The target is a BACON domain-containing protein from a Bacteroidota bacterium.

Target sequence: MLKQTFLLILVILSLSACEKNDDKHVKYLVTDSESGFNVTYRNSSGATVSEEITVASTEDEWTYTYKAEKGDIVYVSAIYKDINSKIKVAILINGKVYKQASSKYDTINFVTVSGTIAY

Starting nanobody, numbered sequentially along its chain: QVQLQESGGGLVQPGGSLRLSCAASGSITGKYDVGWYRQAPGKQREPVAISLLGSVPLYAEPVKGRFTISRDNAQNKVYLQMNSLKPEDTAVYYCWLLPIGADGPSWGQGTQVTVSS

Here is the predicted structure of the unmutated complex.
Amino acid sequence: MLKQTFLLILVILSLSACEKNDDKHVKYLVTDSESGFNVTYRNSSGATVSEEITVASTEDEWTYTYKAEKGDIVYVSAIYKDINSKIKVAILINGKVYKQASSKYDTINFVTVSGTIAY
Amino acid sequence: QVQLQESGGGLVQPGGSLRLSCAASGSITGKYDVGWYRQAPGKQREPVAISLLGSVPLYAEPVKGRFTISRDNAQNKVYLQMNSLKPEDTAVYYCWLLPIGADGPSWGQGTQVTVSS
């Protein structure tokens, strides 16, 4: 009787421990820049923040990581002064590329990646 | 898809003012970025003003203090108020709009601004 009750409690605890983790770990990534840029992004509090970023080499990376939830907007934009700048912008969710884009030399001076976390 | 139509261009004397409008139609169901570019004859298209989501607008150096971007989200319109106009502001002005999640901006067809005495 007591051993069977203990086994049932262990099974219940095991089922509870198997609860799926639905955390959305968002990472904004800006890479491949040859020069400084303004980065504008939605932060962990849902506010839009802008920062001026200096670049020492094309191997430098700018990142911002936070935990988000289904339905949250993810947004990052890199604005550069030199139309010939090379820059790549990406959003990763739980370590996988959600969206990415690279600069286009002859049309616009920014790269924006955005979306809504669907699930 | 989003369709954009600019208006409000024309001929104006140096020191004058113009207000450009950009009307957006089609499926806009959320927040978006907007801006203005211009292209003078024989030159590459260049940025004028950018209004990113929730941030202070950014202006190209030649237009700072003279141009103001604004928007009316209820009417899906974007404006460019252009004051103290100079001959070098002569160009075709294009608005653009980038909805959250879209792969690239939609562009208008342009409106001519000519600043001449």

All structures and effects on binding described here come from computed models of the complex, not from measurements.

What happens with L52->T, at a CDR2 leucine that rests on the target's T40 and I79?

Predicted affinity falls sharply, and the nanobody can no longer be placed reliably. Threonine is probably too short and polar to cover this patch. The starting sequence remains the working design, which changes only when a round improves on it.

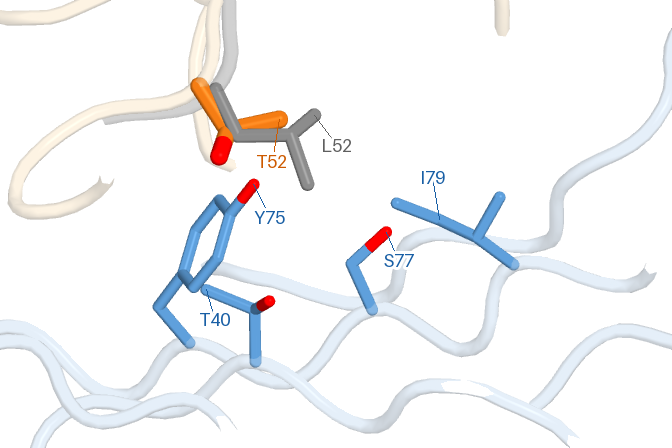
L52->T overlaid on the earlier pose near target T40 and I79, with the old side chain gray, the new one orange and target residues blue. In every panel, a dashed line is a polar contact in that particular model; the text counts only contacts that most of the models share.

How does D33->E/L98->M/I100->F fare? In CDR1, D33 hydrogen-bonds to target Y75, while in CDR3, L98 touches target T112 and I100 lies against target I73, Y75, S114 and G115.

The combination is predicted to impair binding. The pose shifts: E33 bonds to target T112 instead, M98 has no stable partner, and F100 keeps only I73. Framework Y37 also loses its hydrogen bonds to target N109. The longer or bulkier side chains may not fit the original arrangement.

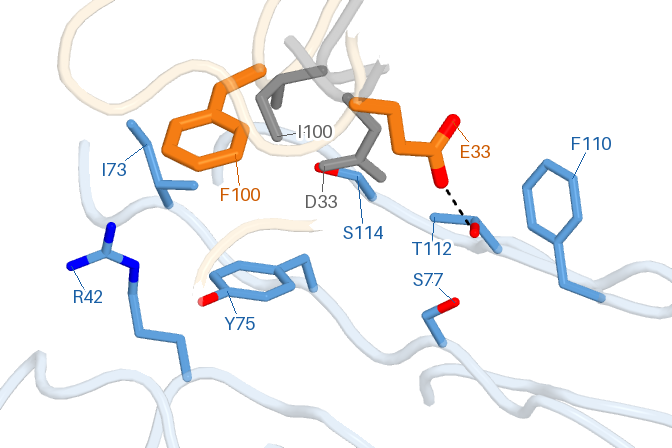
I100->F and D33->E with target I73, Y75, T112 and S114.

What does I100->T do alone, where the isoleucine meets target I73, Y75, S114 and G115?

It is predicted to be strongly deleterious, and no dependable complex emerges. Threonine keeps isoleucine's branching but is smaller and carries a hydroxyl, which suggests that this spot needs nonpolar surface.

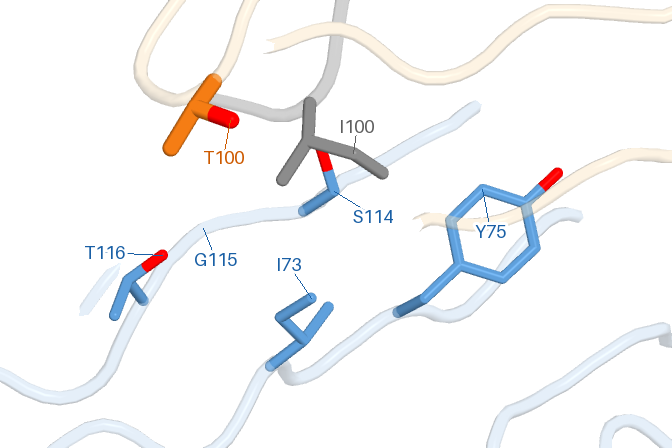
I100->T with target I73, Y75, S114 and G115.

What if L52->P puts proline in place of the leucine touching target T40 and I79?

Predicted affinity drops steeply, leaving the binding mode uncertain. Proline has less reach than leucine and may also distort the CDR2 backbone.

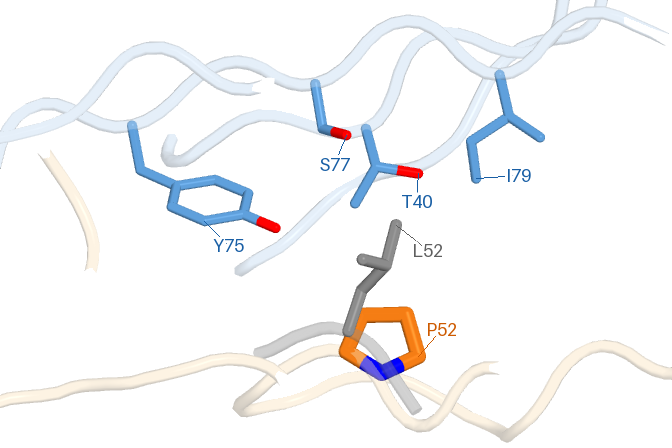
L52->P overlaid on the earlier pose, beside target T40 and I79.

How does I100->S affect the CDR3 contact with target I73, Y75, S114 and G115?

The replacement is predicted to impair binding severely, and the model finds no convincing placement. As with threonine, a small polar side chain probably leaves the hydrophobic surface around target I73 uncovered.

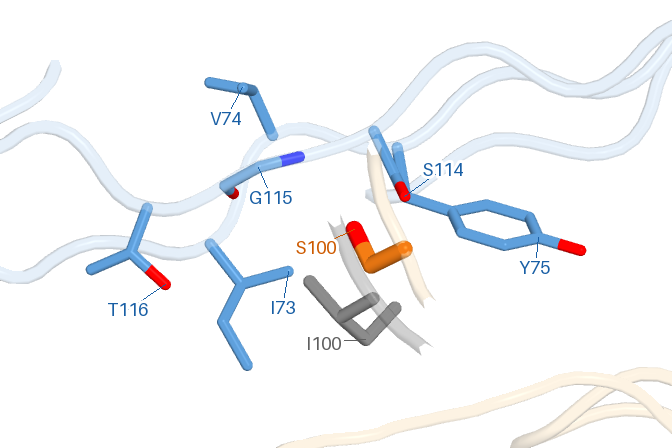
I100->S overlaid on the earlier pose, near target I73, Y75 and G115.

What about G101->S, at a CDR3 glycine whose backbone hydrogen-bonds to target K99 and S114?

A large fall in predicted affinity follows, with no trustworthy pose. Those bonds may depend on a close approach or a backbone shape that a side chain hinders.

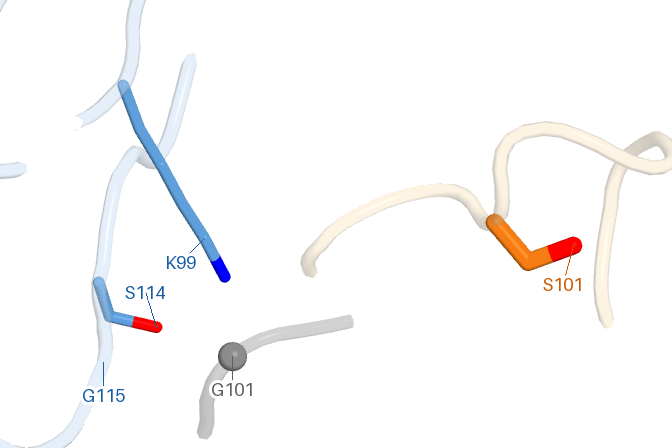
G101->S overlaid on the earlier pose, near target K99, S114 and G115.

What comes of K31->N, at a CDR1 lysine that only grazes target I73?

Predicted affinity rises, and N31 enters the working design. The asparagine just brushes target R42 and I73, so contacts hardly explain the gain. Removing a positive charge near R42 may relieve repulsion.

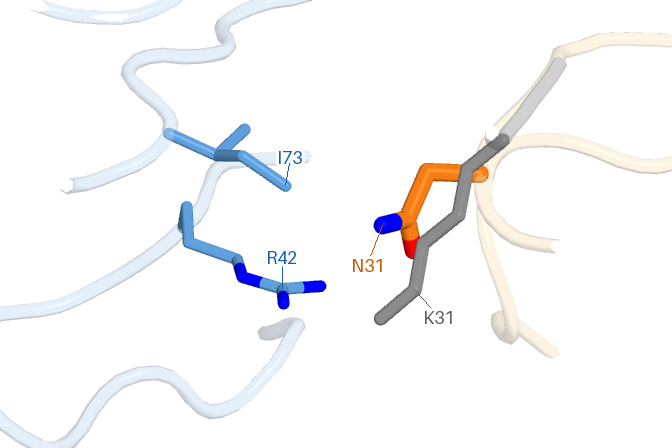
K31->N with target R42 and I73.

How does G101->P play out, given the glycine's backbone bonds to target K99 and S114?

This round is predicted to be highly deleterious and yields no reliable complex. Proline lacks an amide hydrogen and restricts the backbone. Together with the serine result, this points to a need for glycine's small size or flexibility.

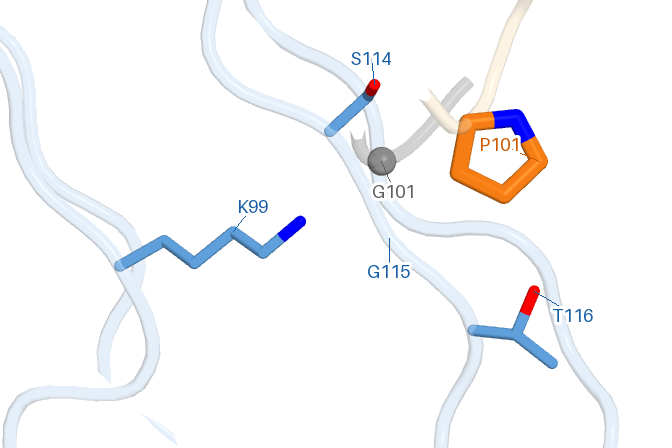
G101->P with target K99, S114 and G115.

What is the effect of I50->V/L52->I in CDR2, where I50 lightly touches target N109 and F110, and L52 sits on target T40 and I79?

Predicted affinity falls. V50 makes no lasting contact, whereas I52 keeps both partners and adds target Y75. Either shorter reach at 50 or altered branching at 52 could be responsible.

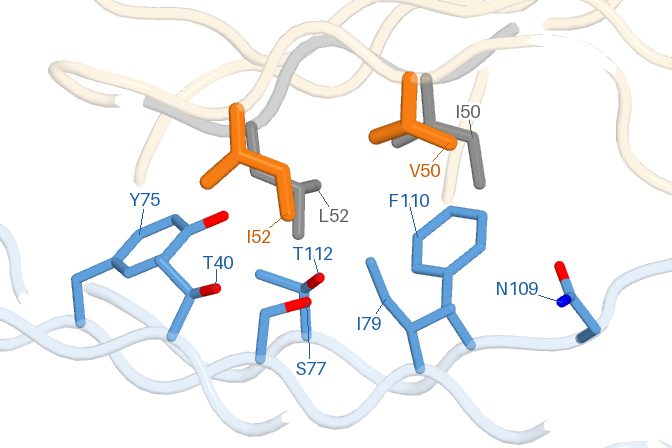
L52->I and I50->V with target T40, Y75, I79 and F110.

What follows from N31->E/D33->Y/L58->R? Beforehand, N31 brushes target R42 and I73, D33 hydrogen-bonds to target Y75 and T112, and CDR2's L58 just reaches target I79.

The trio is predicted to impair binding greatly, and its placement is too uncertain to assign contacts. Tyrosine might crowd the space where aspartate bonds, or arginine might suit the nonpolar I79 poorly, but the effects cannot be separated.

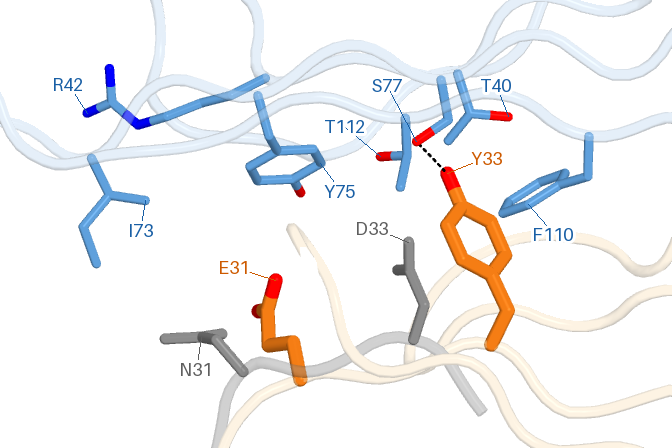
D33->Y and N31->E with target R42, I73, Y75 and T112.

How does the design respond to L98->P, at the CDR3 leucine lying against target T112?

Its predicted affinity falls a long way, with no well-defined pose. Proline may both remove the contact and disturb the backbone leading into the loop.

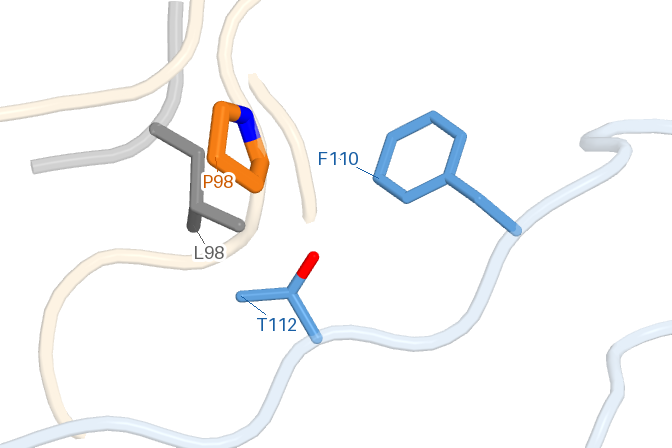
L98->P overlaid on the earlier pose, near target F110 and T112.

What does L58->F do where the leucine makes only glancing contact with target I79?

It is predicted to improve binding and is carried forward. F58 lies against target N38 and I79, and framework Y37 gains contact with target T107. The broad ring probably covers surface that leucine could scarcely reach.

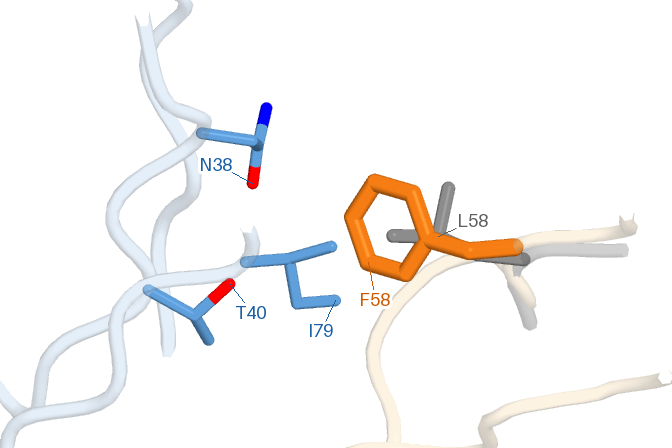
L58->F with target N38, T40 and I79.

And if F58->N exchanges that ring on target N38 and I79 for an amide?

Predicted affinity falls markedly, so F58 stays. N58 retains only I79. Framework Y37 trades target T107 for F110 and loses its hydrogen bonds to target N109, suggesting that the ring also helps seat the framework.

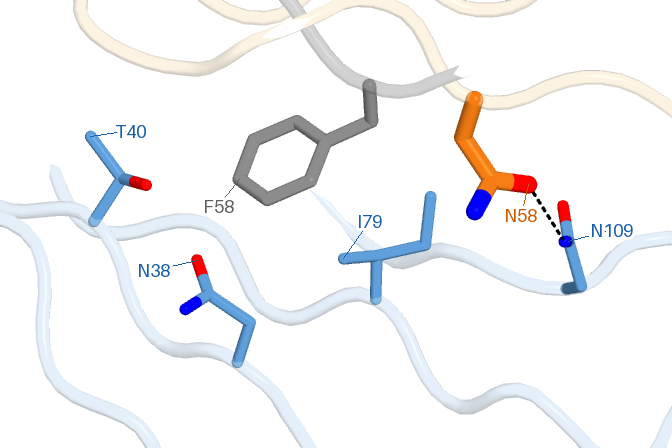
F58->N with target N38, I79 and N109.

What happens with S55->A/P105->L, when CDR2's S55 skims target T40 and S50 and CDR3's P105 has no consistent partner?

The pair is predicted to be beneficial, and both join the working design. L105 reaches target F110, while A55 lightly touches target T40, T48 and S50. Framework Q44 takes over from Y37 against target T107. Hydrophobic contact with F110 is a plausible reason, though neither replacement is tested alone.

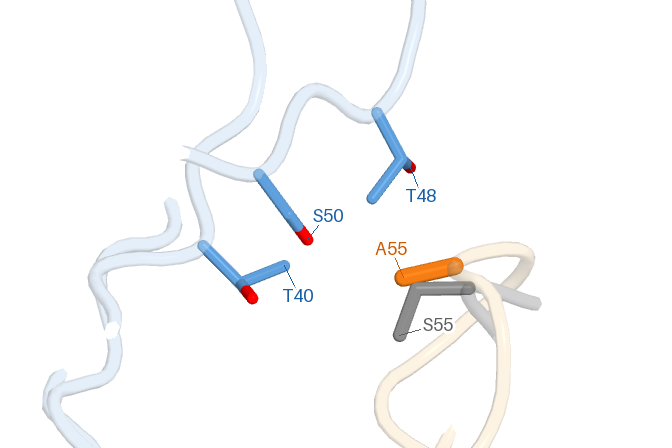
S55->A with target T40, T48 and S50.

How does P57->N/I100->V/A102->E turn out? Here I100 touches target I73, S114 and G115, while neither CDR2's P57 nor CDR3's A102 steadily engages the target.

Predicted affinity rises, and all three are kept. V100 holds I73 and G115, and N57 and E102 find no regular partners. Binder I50 and A55 settle onto target F110 and T48 respectively, while D33 loses its bond to target T112 and L52 leaves target I79. Valine seems to preserve the nonpolar character needed at 100, but the contacts do not reveal which replacement helps.

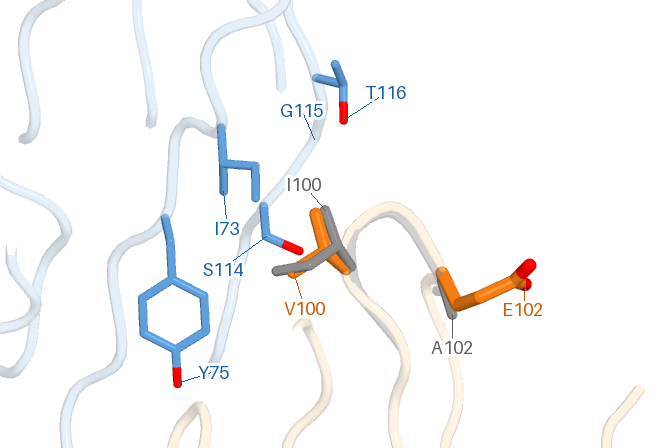
I100->V and A102->E with target I73, S114 and G115.

What about F58->Q/P99->G/L105->M, where F58 covers target N38 and I79, CDR3's P99 grazes target S114, and L105 meets target F110?

This set is predicted to be very deleterious, and no credible pose results. Losing the ring could contribute, as could a looser CDR3 or a poorer fit against F110.

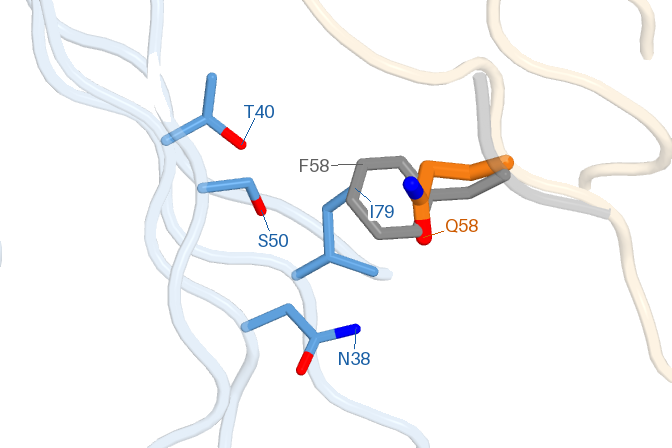
F58->Q overlaid on the earlier pose, near target N38 and I79.

What does N31->W/V100->F bring, with both old residues now against target I73 and V100 also on target G115?

It is predicted to impair binding, despite added contacts. W31 lies on target R42 and I73, and F100 on target I73, S114 and G115. Binder D33 and L52 regain target T112 and I79, although Q44 loses target T107. The contacts leave the decline unexplained, but two large rings may crowd I73.

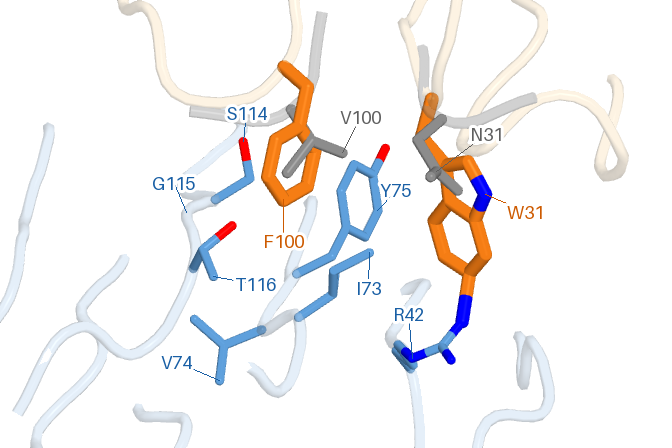
V100->F and N31->W with target R42, I73, S114 and G115.

How does V56->E/F58->M/D103->T fare? In CDR2, V56 skims target T40 and S50 and F58 rests on target N38 and I79, while CDR3's D103 forms a salt bridge with target K99.

Predicted affinity falls sharply. The nanobody shifts, E56 and M58 make no stable contacts, and T103 only brushes target A101. Binder L53 and A55 come off target T48, and Q44 off target T107. Giving up both the ring and the salt bridge is a likely cause.

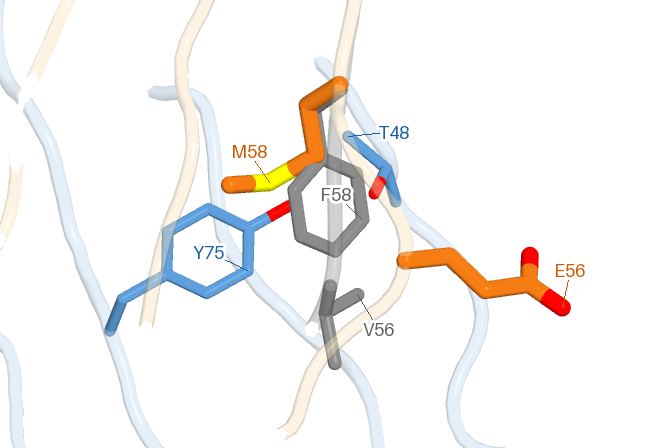
F58->M and V56->E near target T48 and Y75, with the earlier binder overlaid on the new pose.

What results from F58->H/L105->E, at the ring on target N38 and I79 and the leucine on target F110?

The pair is predicted to impair binding severely. H58 keeps both partners and adds a hydrogen bond to N38, and binder V56 gains target T40, but E105 merely grazes target I108. Framework Y37 loses its bond to the backbone of target N109, and W107 leaves target I108. A charge beside these nonpolar residues may be costly, though histidine's polarity could also matter.

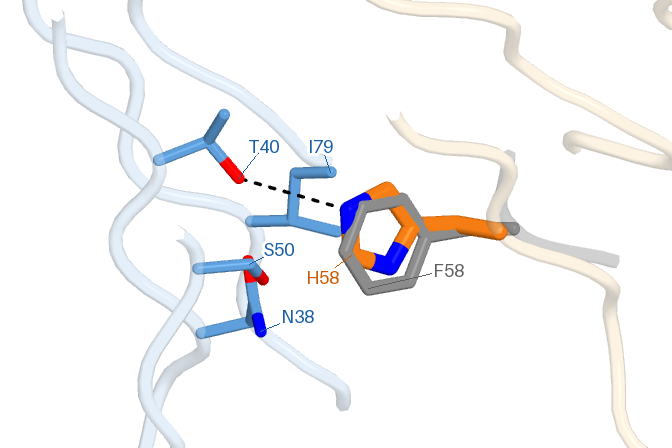
F58->H with target N38, T40 and I79.

Which design is best overall?

It carries K31->N/S55->A/P57->N/L58->F/I100->V/A102->E/P105->L. Its predicted binding is far better than that of the starting nanobody, and its interface is modelled with confidence.

Final sequence: QVQLQESGGGLVQPGGSLRLSCAASGSITGNYDVGWYRQAPGKQREPVAISLLGAVNFYAEPVKGRFTISRDNAQNKVYLQMNSLKPEDTAVYYCWLLPVGEDGLSWGQGTQVTVSS

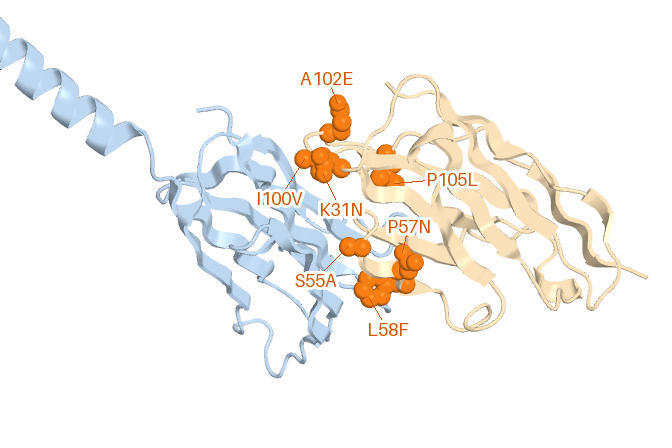
The final complex, with the target pale blue, the binder pale orange and side chains that differ from the start as orange spheres.

What does this target want from a binder?

The predictions favor nonpolar side chains fitted to the target's strands. These include phenylalanine at binder position 58 against target N38 and I79, leucine at 52 on target T40, leucine at 98 on target T112, and isoleucine or valine at 100 against target I73. Binder I50, W96 and L105 gather around target F110, and asparagine is preferred to lysine at binder position 31.

The favored models also keep polar links: binder D33 to target Y75, the G101 backbone to target K99 and S114, and D103 to target K99. Framework Y37, Q44, R45, P47 and W107 hold the target loop from D106 to N109, although no round varies them.

The predictions argue against proline at binder positions 52, 98 and 101, small polar residues at 52, 58 and 100, and even serine in place of G101. Phenylalanine at 100, larger residues at 33 and glutamate at 105 also look unfavorable, but that evidence comes only from combined replacements.